# Antibody design against a cytoplasmic protein from Enterobacterales

This site on an Enterobacterales cytoplasmic protein is largely polar. A helical face runs from a cluster of acidic side chains, past a proline and several amides, to a patch of mixed charge, with strands alongside. A binder has to replace the water around these groups with suitable partners while finding what nonpolar surface it can.

Target sequence: MTTHNTVPEYYNLESVYDERINPLMQQIIAICREHYMPMVASFAYENCEEKGHCYCTTALTFEGRHIKEFAEATSVIRGDPLFSAFTVMAGVKGQ

Starting antibody Fv: VH: EVQLQQSGAELVRPGASVKLSCTASGFDITYFQMHWVKQRPEQGLEWIGRIIPARGSARYAPKFQDKATITADTSSNTAYLQLSSLTSEDTAVYYCTRYDYYDADYDDYWGQGTTLTVSS VL: DIQMTQTTSSLSASLGDRVTISCRASQDIYGVLNWYQQKPDGTVKLLIYYAKQLQSGVPSRFSGSGSGTDYSLTISNLEQEDIATYFCQQTLRFPFTFGGGTKLEIK

Predicted structure:
């Protein structure tokens, strides 16, 4: 329940992400892959009392275009397994 | 090395239920989505649905909403497809997939398929 | 739902030929399309993702093209191992959907 002046701490916006955000993100990813443009994006689509936050995180990197700060941000986000419902990592080579 | 090993062929009677398994090795399913696909002879591939194992969240194609239940057991690194109220229309090969465009040595993997036969 | 159509259900060609398999989407999918190869033994392998990008380990004689609603898989210099059924799939929106498949046979 949402009051006039506040938003609930716990929420589940998975359907909003899947139906409205993800198709836009797929288009962004297609363009970034075509042009080898590194990116990172993360969406906190749920906060569940039992499991905590769920993030959908997309990170693209390419050989010769590694961005240290993007890798570090992704590592911070992924440090909580309960928050990483899925992660899209692309362009990482030479592991 | 990434592998998806599916359970063996099943022969079941109409009206029963069956639970097919797909065990992953070489990666942790909690970081991915696991998908299920149906293929009947002479017919194309049909997407059944997917699960986010870290959360246990499943989503289905409308056609399978009342037929399929997708679950995962993260401790065994295994996804499951349960099919209920079986009919001859459920006779098919069922594939599990890790469907992911994660791009560094991009790895989209399919299991070997499980043949389900529903017969009197 | 986005419908994917492969109007050619089967195709025969000779070794060394170039073939093109077509796939049409019922609405713009912005290049968010995969091509799969299914061998006669049932083994399924990703060939092309994001319409044009070649999966690691796939021979360069496979290529993908297209945009908007119209997409193609081209196989040049056909080899015996290319006997298979080829499927396109859109992954832009749930439910993900596949084309009906194109079965390729070598004369």

Binder residues carry HC or LC for the heavy or light chain, and unprefixed residues belong to the target. Numbering is sequential along each chain. Each candidate is compared with the parent, the best design so far. All structures and binding effects here are computed, and experiments would be needed to confirm them.

## The acidic cluster and the proline

HC S57K ranks lower than the starting design. The serine, in CDR-H2, hydrogen-bonds to E14, whereas the lysine forms salt bridges with E14 and E46 in a shifted pose. HC R50 and HC R55 already pair with those acids, so another cation may add too little to pay for the rearrangement. The serine stays.

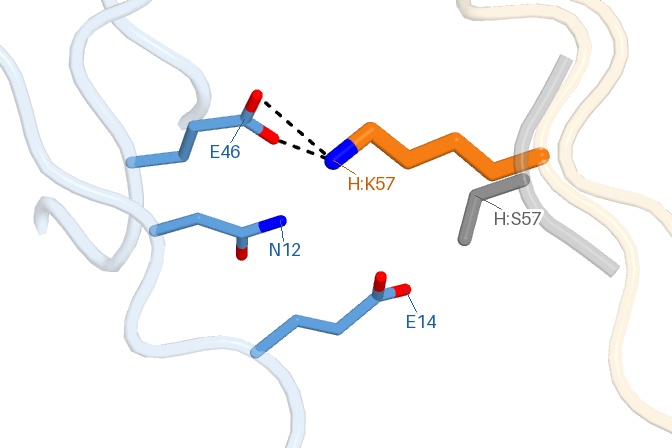
HC S57K is shown with N12, E14 and E46, the old side chain in gray, the new one in orange and target residues in blue. Here and below, any dashes link polar atoms that lie close in one sampled model; a bond that most other predictions lack is treated as absent in the text.

With LC L92K, computed binding goes down sharply. The parent's CDR-L3 leucine rests against P23, and the candidate cannot be placed reliably on the target. A proline ring offers nothing to compensate a charge, which plausibly makes leucine the better partner.

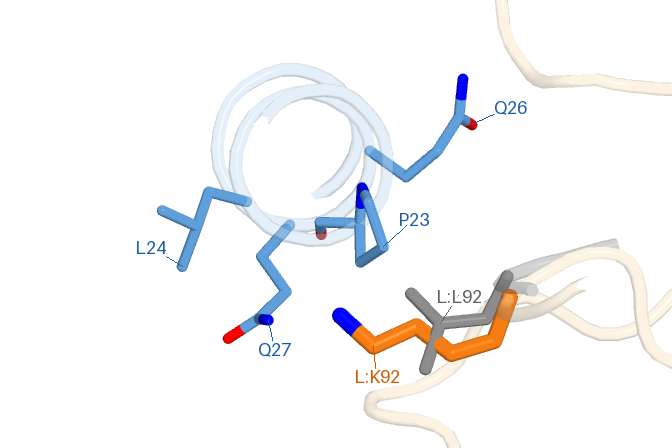
LC L92K is overlaid on the parent's pose beside P23, L24, Q26 and Q27.

## The rim and the middle of the helix

HC Y31R ranks higher and becomes the parent. The CDR-H1 tyrosine only grazes P81 and T87, while the arginine ends up near R78 as the pose shifts. Neighboring positive charges would ordinarily repel, so the contacts do not explain the gain.

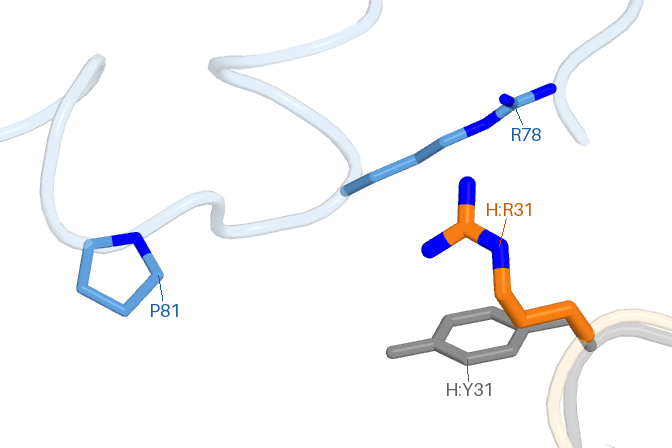
HC Y31R is shown with R78 and P81.

The calculation disfavors LC Y50L/T91N. In CDR-L2, LC Y50 hydrogen-bonds to Q26 and lies across I29, A30 and R33; leucine, shorter and without a hydroxyl, keeps only glancing contact. LC N91 loses the threonine's faint touch on Q26. The pose moves, bringing HC Y102 against F86 but breaking the salt bridge from HC D103 to R78. The lost tyrosine is the likelier cause, though neither swap is tested alone.

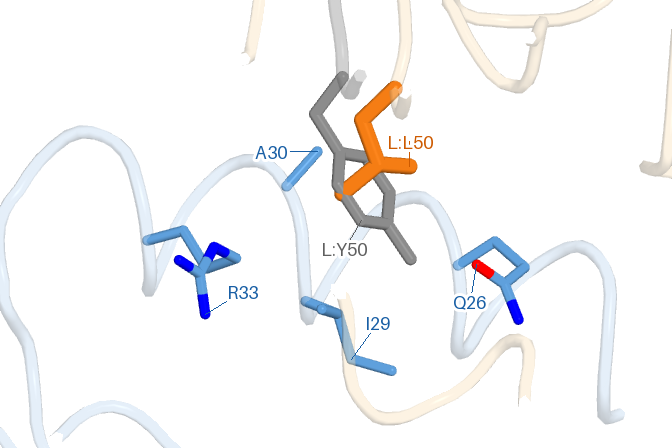
LC Y50L is shown with Q26, I29, A30 and R33.

LC R93K leaves computed binding about the same, and the parent stands. Lysine still leans on P23 in a shifted pose but lacks the arginine's hydrogen bond to the E19 backbone, suggesting that this bond contributes little.

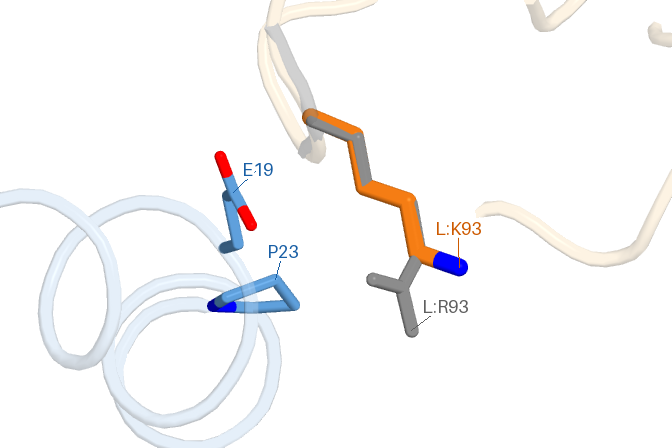
LC R93K is shown with E19 and P23.

HC I52L/R59Q with LC Y30S/Y49S is expected to reduce affinity. HC R59 gives up salt bridges to D18 and E19, and the framework position LC 49 loses most of its contact with R33. In the altered pose, LC S30 keeps contact with Q27 and adds a hydrogen bond, while HC 52 still only brushes E14 and Y45. The lost charge pairs and aromatic packing probably outweigh the new bond.

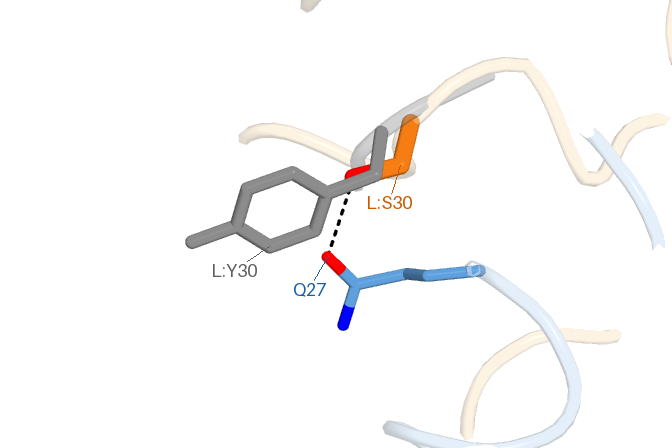
LC Y30S is shown with Q27.

A candidate combining HC A104K and LC Y30M is far less likely to bind, by the model. In the parent, HC A104 makes a backbone hydrogen bond with R33 and LC Y30 lies against Q27; the candidate has no dependable pose. A long cation near R33 could bring both crowding and repulsion, but the methionine may share the blame.

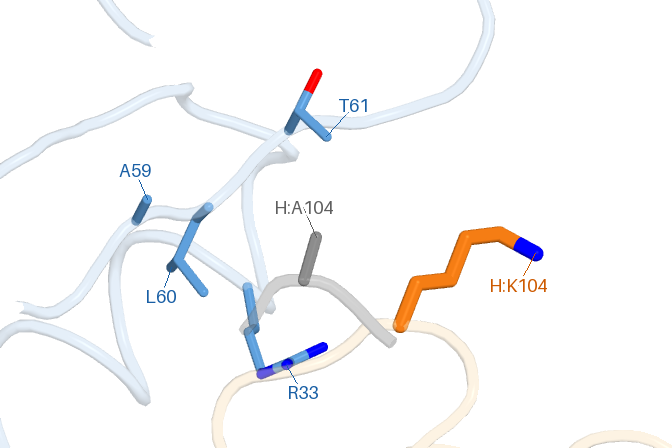
HC A104K is overlaid on the parent's pose beside R33, A59, L60 and T61.

LC Y30F ranks level with the parent and is not adopted here. Either ring sits against Q27, so the hydroxyl at this CDR-L1 position appears dispensable.

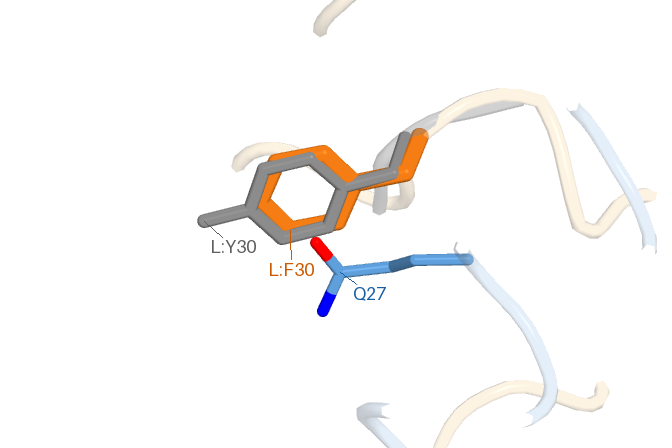
LC Y30F is shown with Q27.

## The heavy-chain loops and the charged ends of the helix

Computed binding goes up with HC I52K/Y101F, and both swaps carry forward. Lysine turns a marginal contact with E14 into a salt bridge. In CDR-H3, phenylalanine gives up the tyrosine's hydrogen bond and packing with N22 and only skims Q26. The salt bridge is the more plausible source of the gain, although it is not isolated. Unlike the lysine tried at HC 57, this one reaches E14 without replacing a hydrogen-bonding side chain.

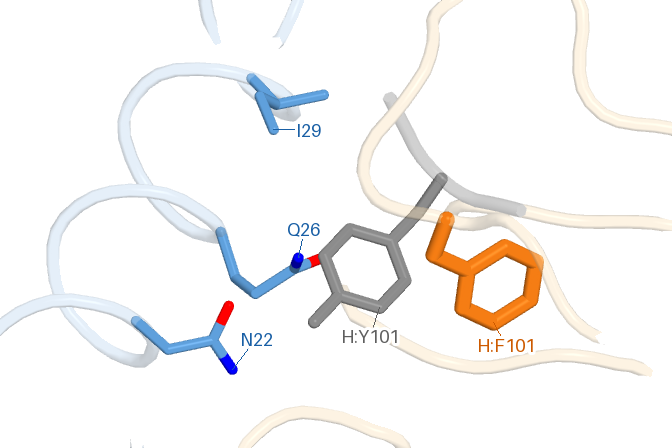
HC Y101F is shown with N22, Q26 and I29.

HC F101P with LC Y30F/G31K/F94Y is favored by the calculation and becomes the parent. HC P101 makes a backbone hydrogen bond to R33, and its neighbor HC Y102 gains a hydrogen bond to N22 and packing against I29 and T58. Proline may hold the loop in a shape that presents this tyrosine. LC K31 pairs with E34, where glycine had no steady contact, while the rings at LC 30 and LC 94 stay on Q27 and D18. The loop change and the new charge pair could both contribute.

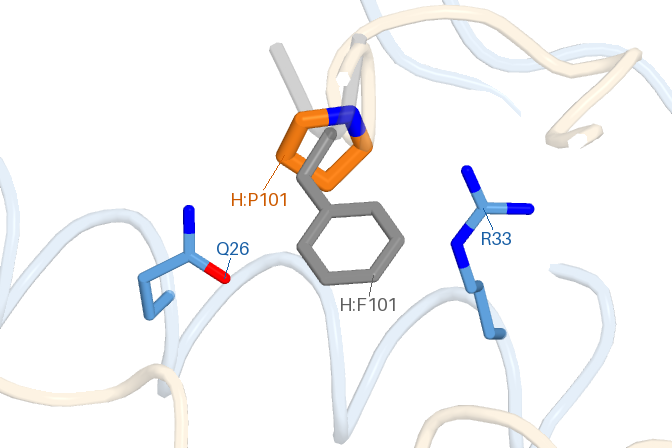
HC F101P is shown with Q26 and R33.

## The helix face and the neighboring strand

LC V32F/R93S ranks far lower. The parent's LC V32 fits against Q26 and LC R93 against P23, but no reliable pose emerges for the candidate. Phenylalanine may be too bulky for the valine's space, and serine may be too short to cover the proline as arginine and lysine do.

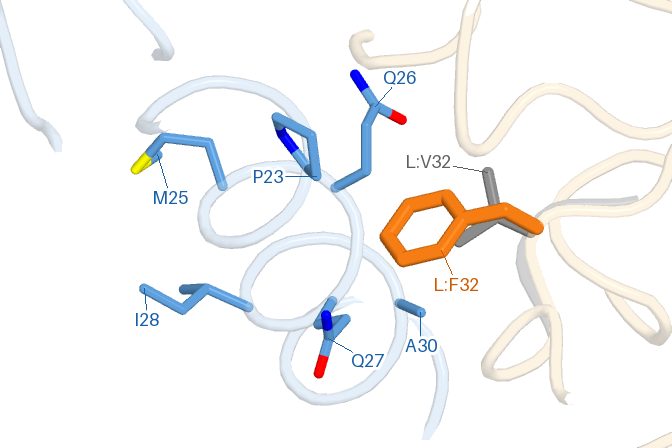
LC V32F is overlaid on the parent's pose near P23, Q26, Q27 and A30.

HC R31W/Y102L with LC F30L/V32T is expected to reduce affinity greatly. HC Y102 hydrogen-bonds to N22, contacts I29, C56 and T58, and pairs backbone to backbone with A59. Leucine instead lies along Y17, N22, M25, Q26 and I29, with a backbone bond to T58. LC L30 leaves Q27, while the contacts at HC 31 and LC 32 change little.

The shifted pose adds contacts with Q26 and a hydrogen bond from LC Y49 to R33. However, HC R59 loses its salt bridge to D18, and HC P101 and HC D103 lose their backbone bonds to R33. The added packing seems a poor substitute for this polar network, though no single swap can be blamed.

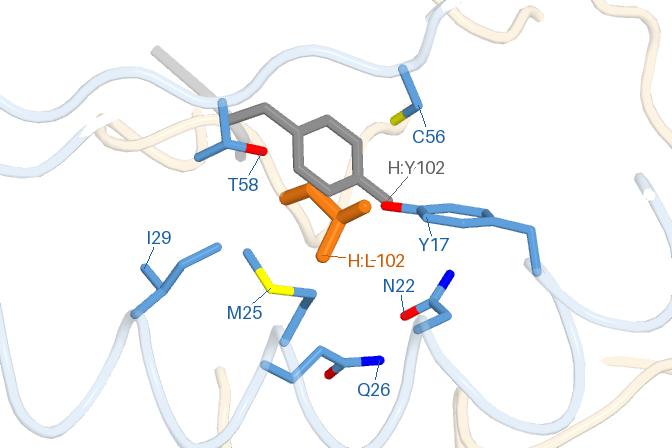
HC Y102L is shown with Y17, N22, M25, Q26, I29, C56 and T58.

For LC Q53M, predicted affinity is essentially unchanged, so the glutamine stays. Methionine keeps the contact with R33 and also reaches Y36, but that extra surface brings no evident benefit.

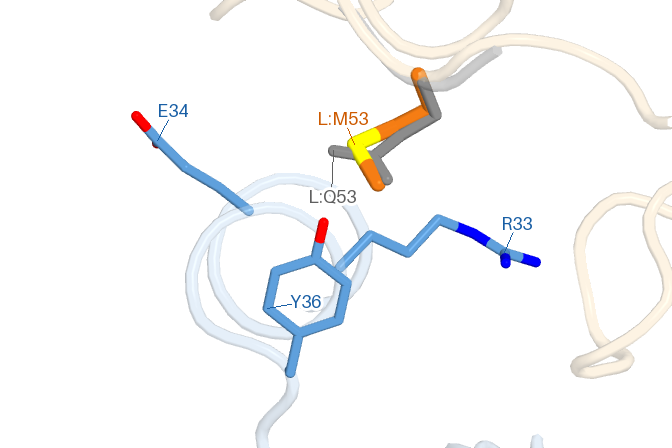
LC Q53M is shown with R33, E34 and Y36.

The calculation strongly disfavors LC V32S/Y94N. Serine scarcely reaches Q26, and asparagine loses the ring's contact with D18. HC A104 gains a backbone bond to R33, but the salt bridges from HC R59 to D18 and from HC D103 to R78 disappear. Light-chain packing may therefore help keep the heavy chain's charges in place.

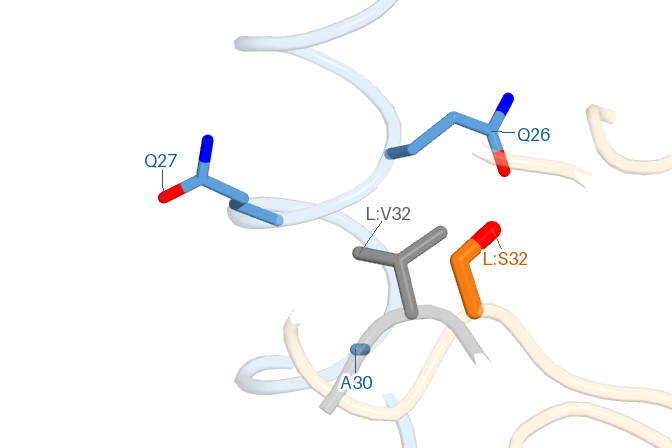
LC V32S is shown with Q26, Q27 and A30.

With HC K52L/P101Y and LC F30Y/L92V, computed binding goes down steeply. The swaps remove the lysine that now bridges E14 and D18, replace the proline bonded to R33, and shorten the side chain on P23. The candidate's pose is too uncertain to show which loss matters. Tyrosine at LC 30 is the least likely cause, given its earlier tie with phenylalanine.

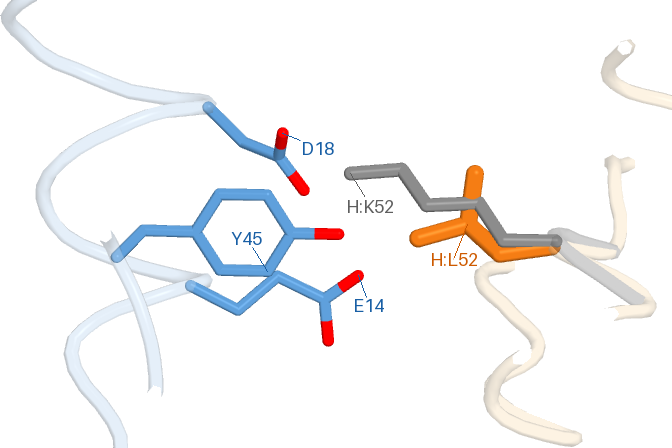
HC K52L is overlaid on the parent's pose beside E14, D18 and Y45.

## The whole interface

The best design carries HC Y31R/I52K/Y101P and LC Y30F/G31K/F94Y. It ranks far higher than the start, and its interface is predicted with confidence.

Final sequence: VH: EVQLQQSGAELVRPGASVKLSCTASGFDITRFQMHWVKQRPEQGLEWIGRIKPARGSARYAPKFQDKATITADTSSNTAYLQLSSLTSEDTAVYYCTRYDPYDADYDDYWGQGTTLTVSS VL: DIQMTQTTSSLSASLGDRVTISCRASQDIFKVLNWYQQKPDGTVKLLIYYAKQLQSGVPSRFSGSGSGTDYSLTISNLEQEDIATYFCQQTLRYPFTFGGGTKLEIK

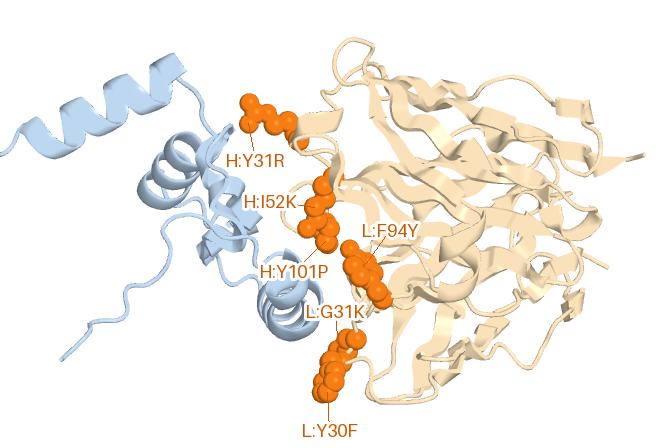
The final complex is shown with the target in pale blue, the binder in pale orange and side chains that differ from the start as orange spheres.

The predictions favor positive side chains at HC 50, 52 and 59 facing the E14, D18 and E19 cluster, at HC 55 facing E46, and at LC 31 and 52 facing E34. In CDR-H3, the favored arrangement has proline at HC 101, tyrosine at HC 102 spanning helix and strand, aspartate at HC 103 paired with R78, and a small alanine at HC 104. Arginine is preferred to tyrosine at HC 31, for no clear structural reason.

Along the helix, the model prefers tyrosine at LC 50, compact valine at LC 32, leucine at LC 92, arginine or lysine at LC 93, and aromatic rings at LC 30 and 94. Many of these preferences rest on combined swaps. The calculations argue against lysine at HC 57 or LC 92 and, less directly, against lysine at HC 104, either a bulky or a very small residue at LC 32, and trading the rings at LC 50, LC 94 or HC 102 for smaller side chains.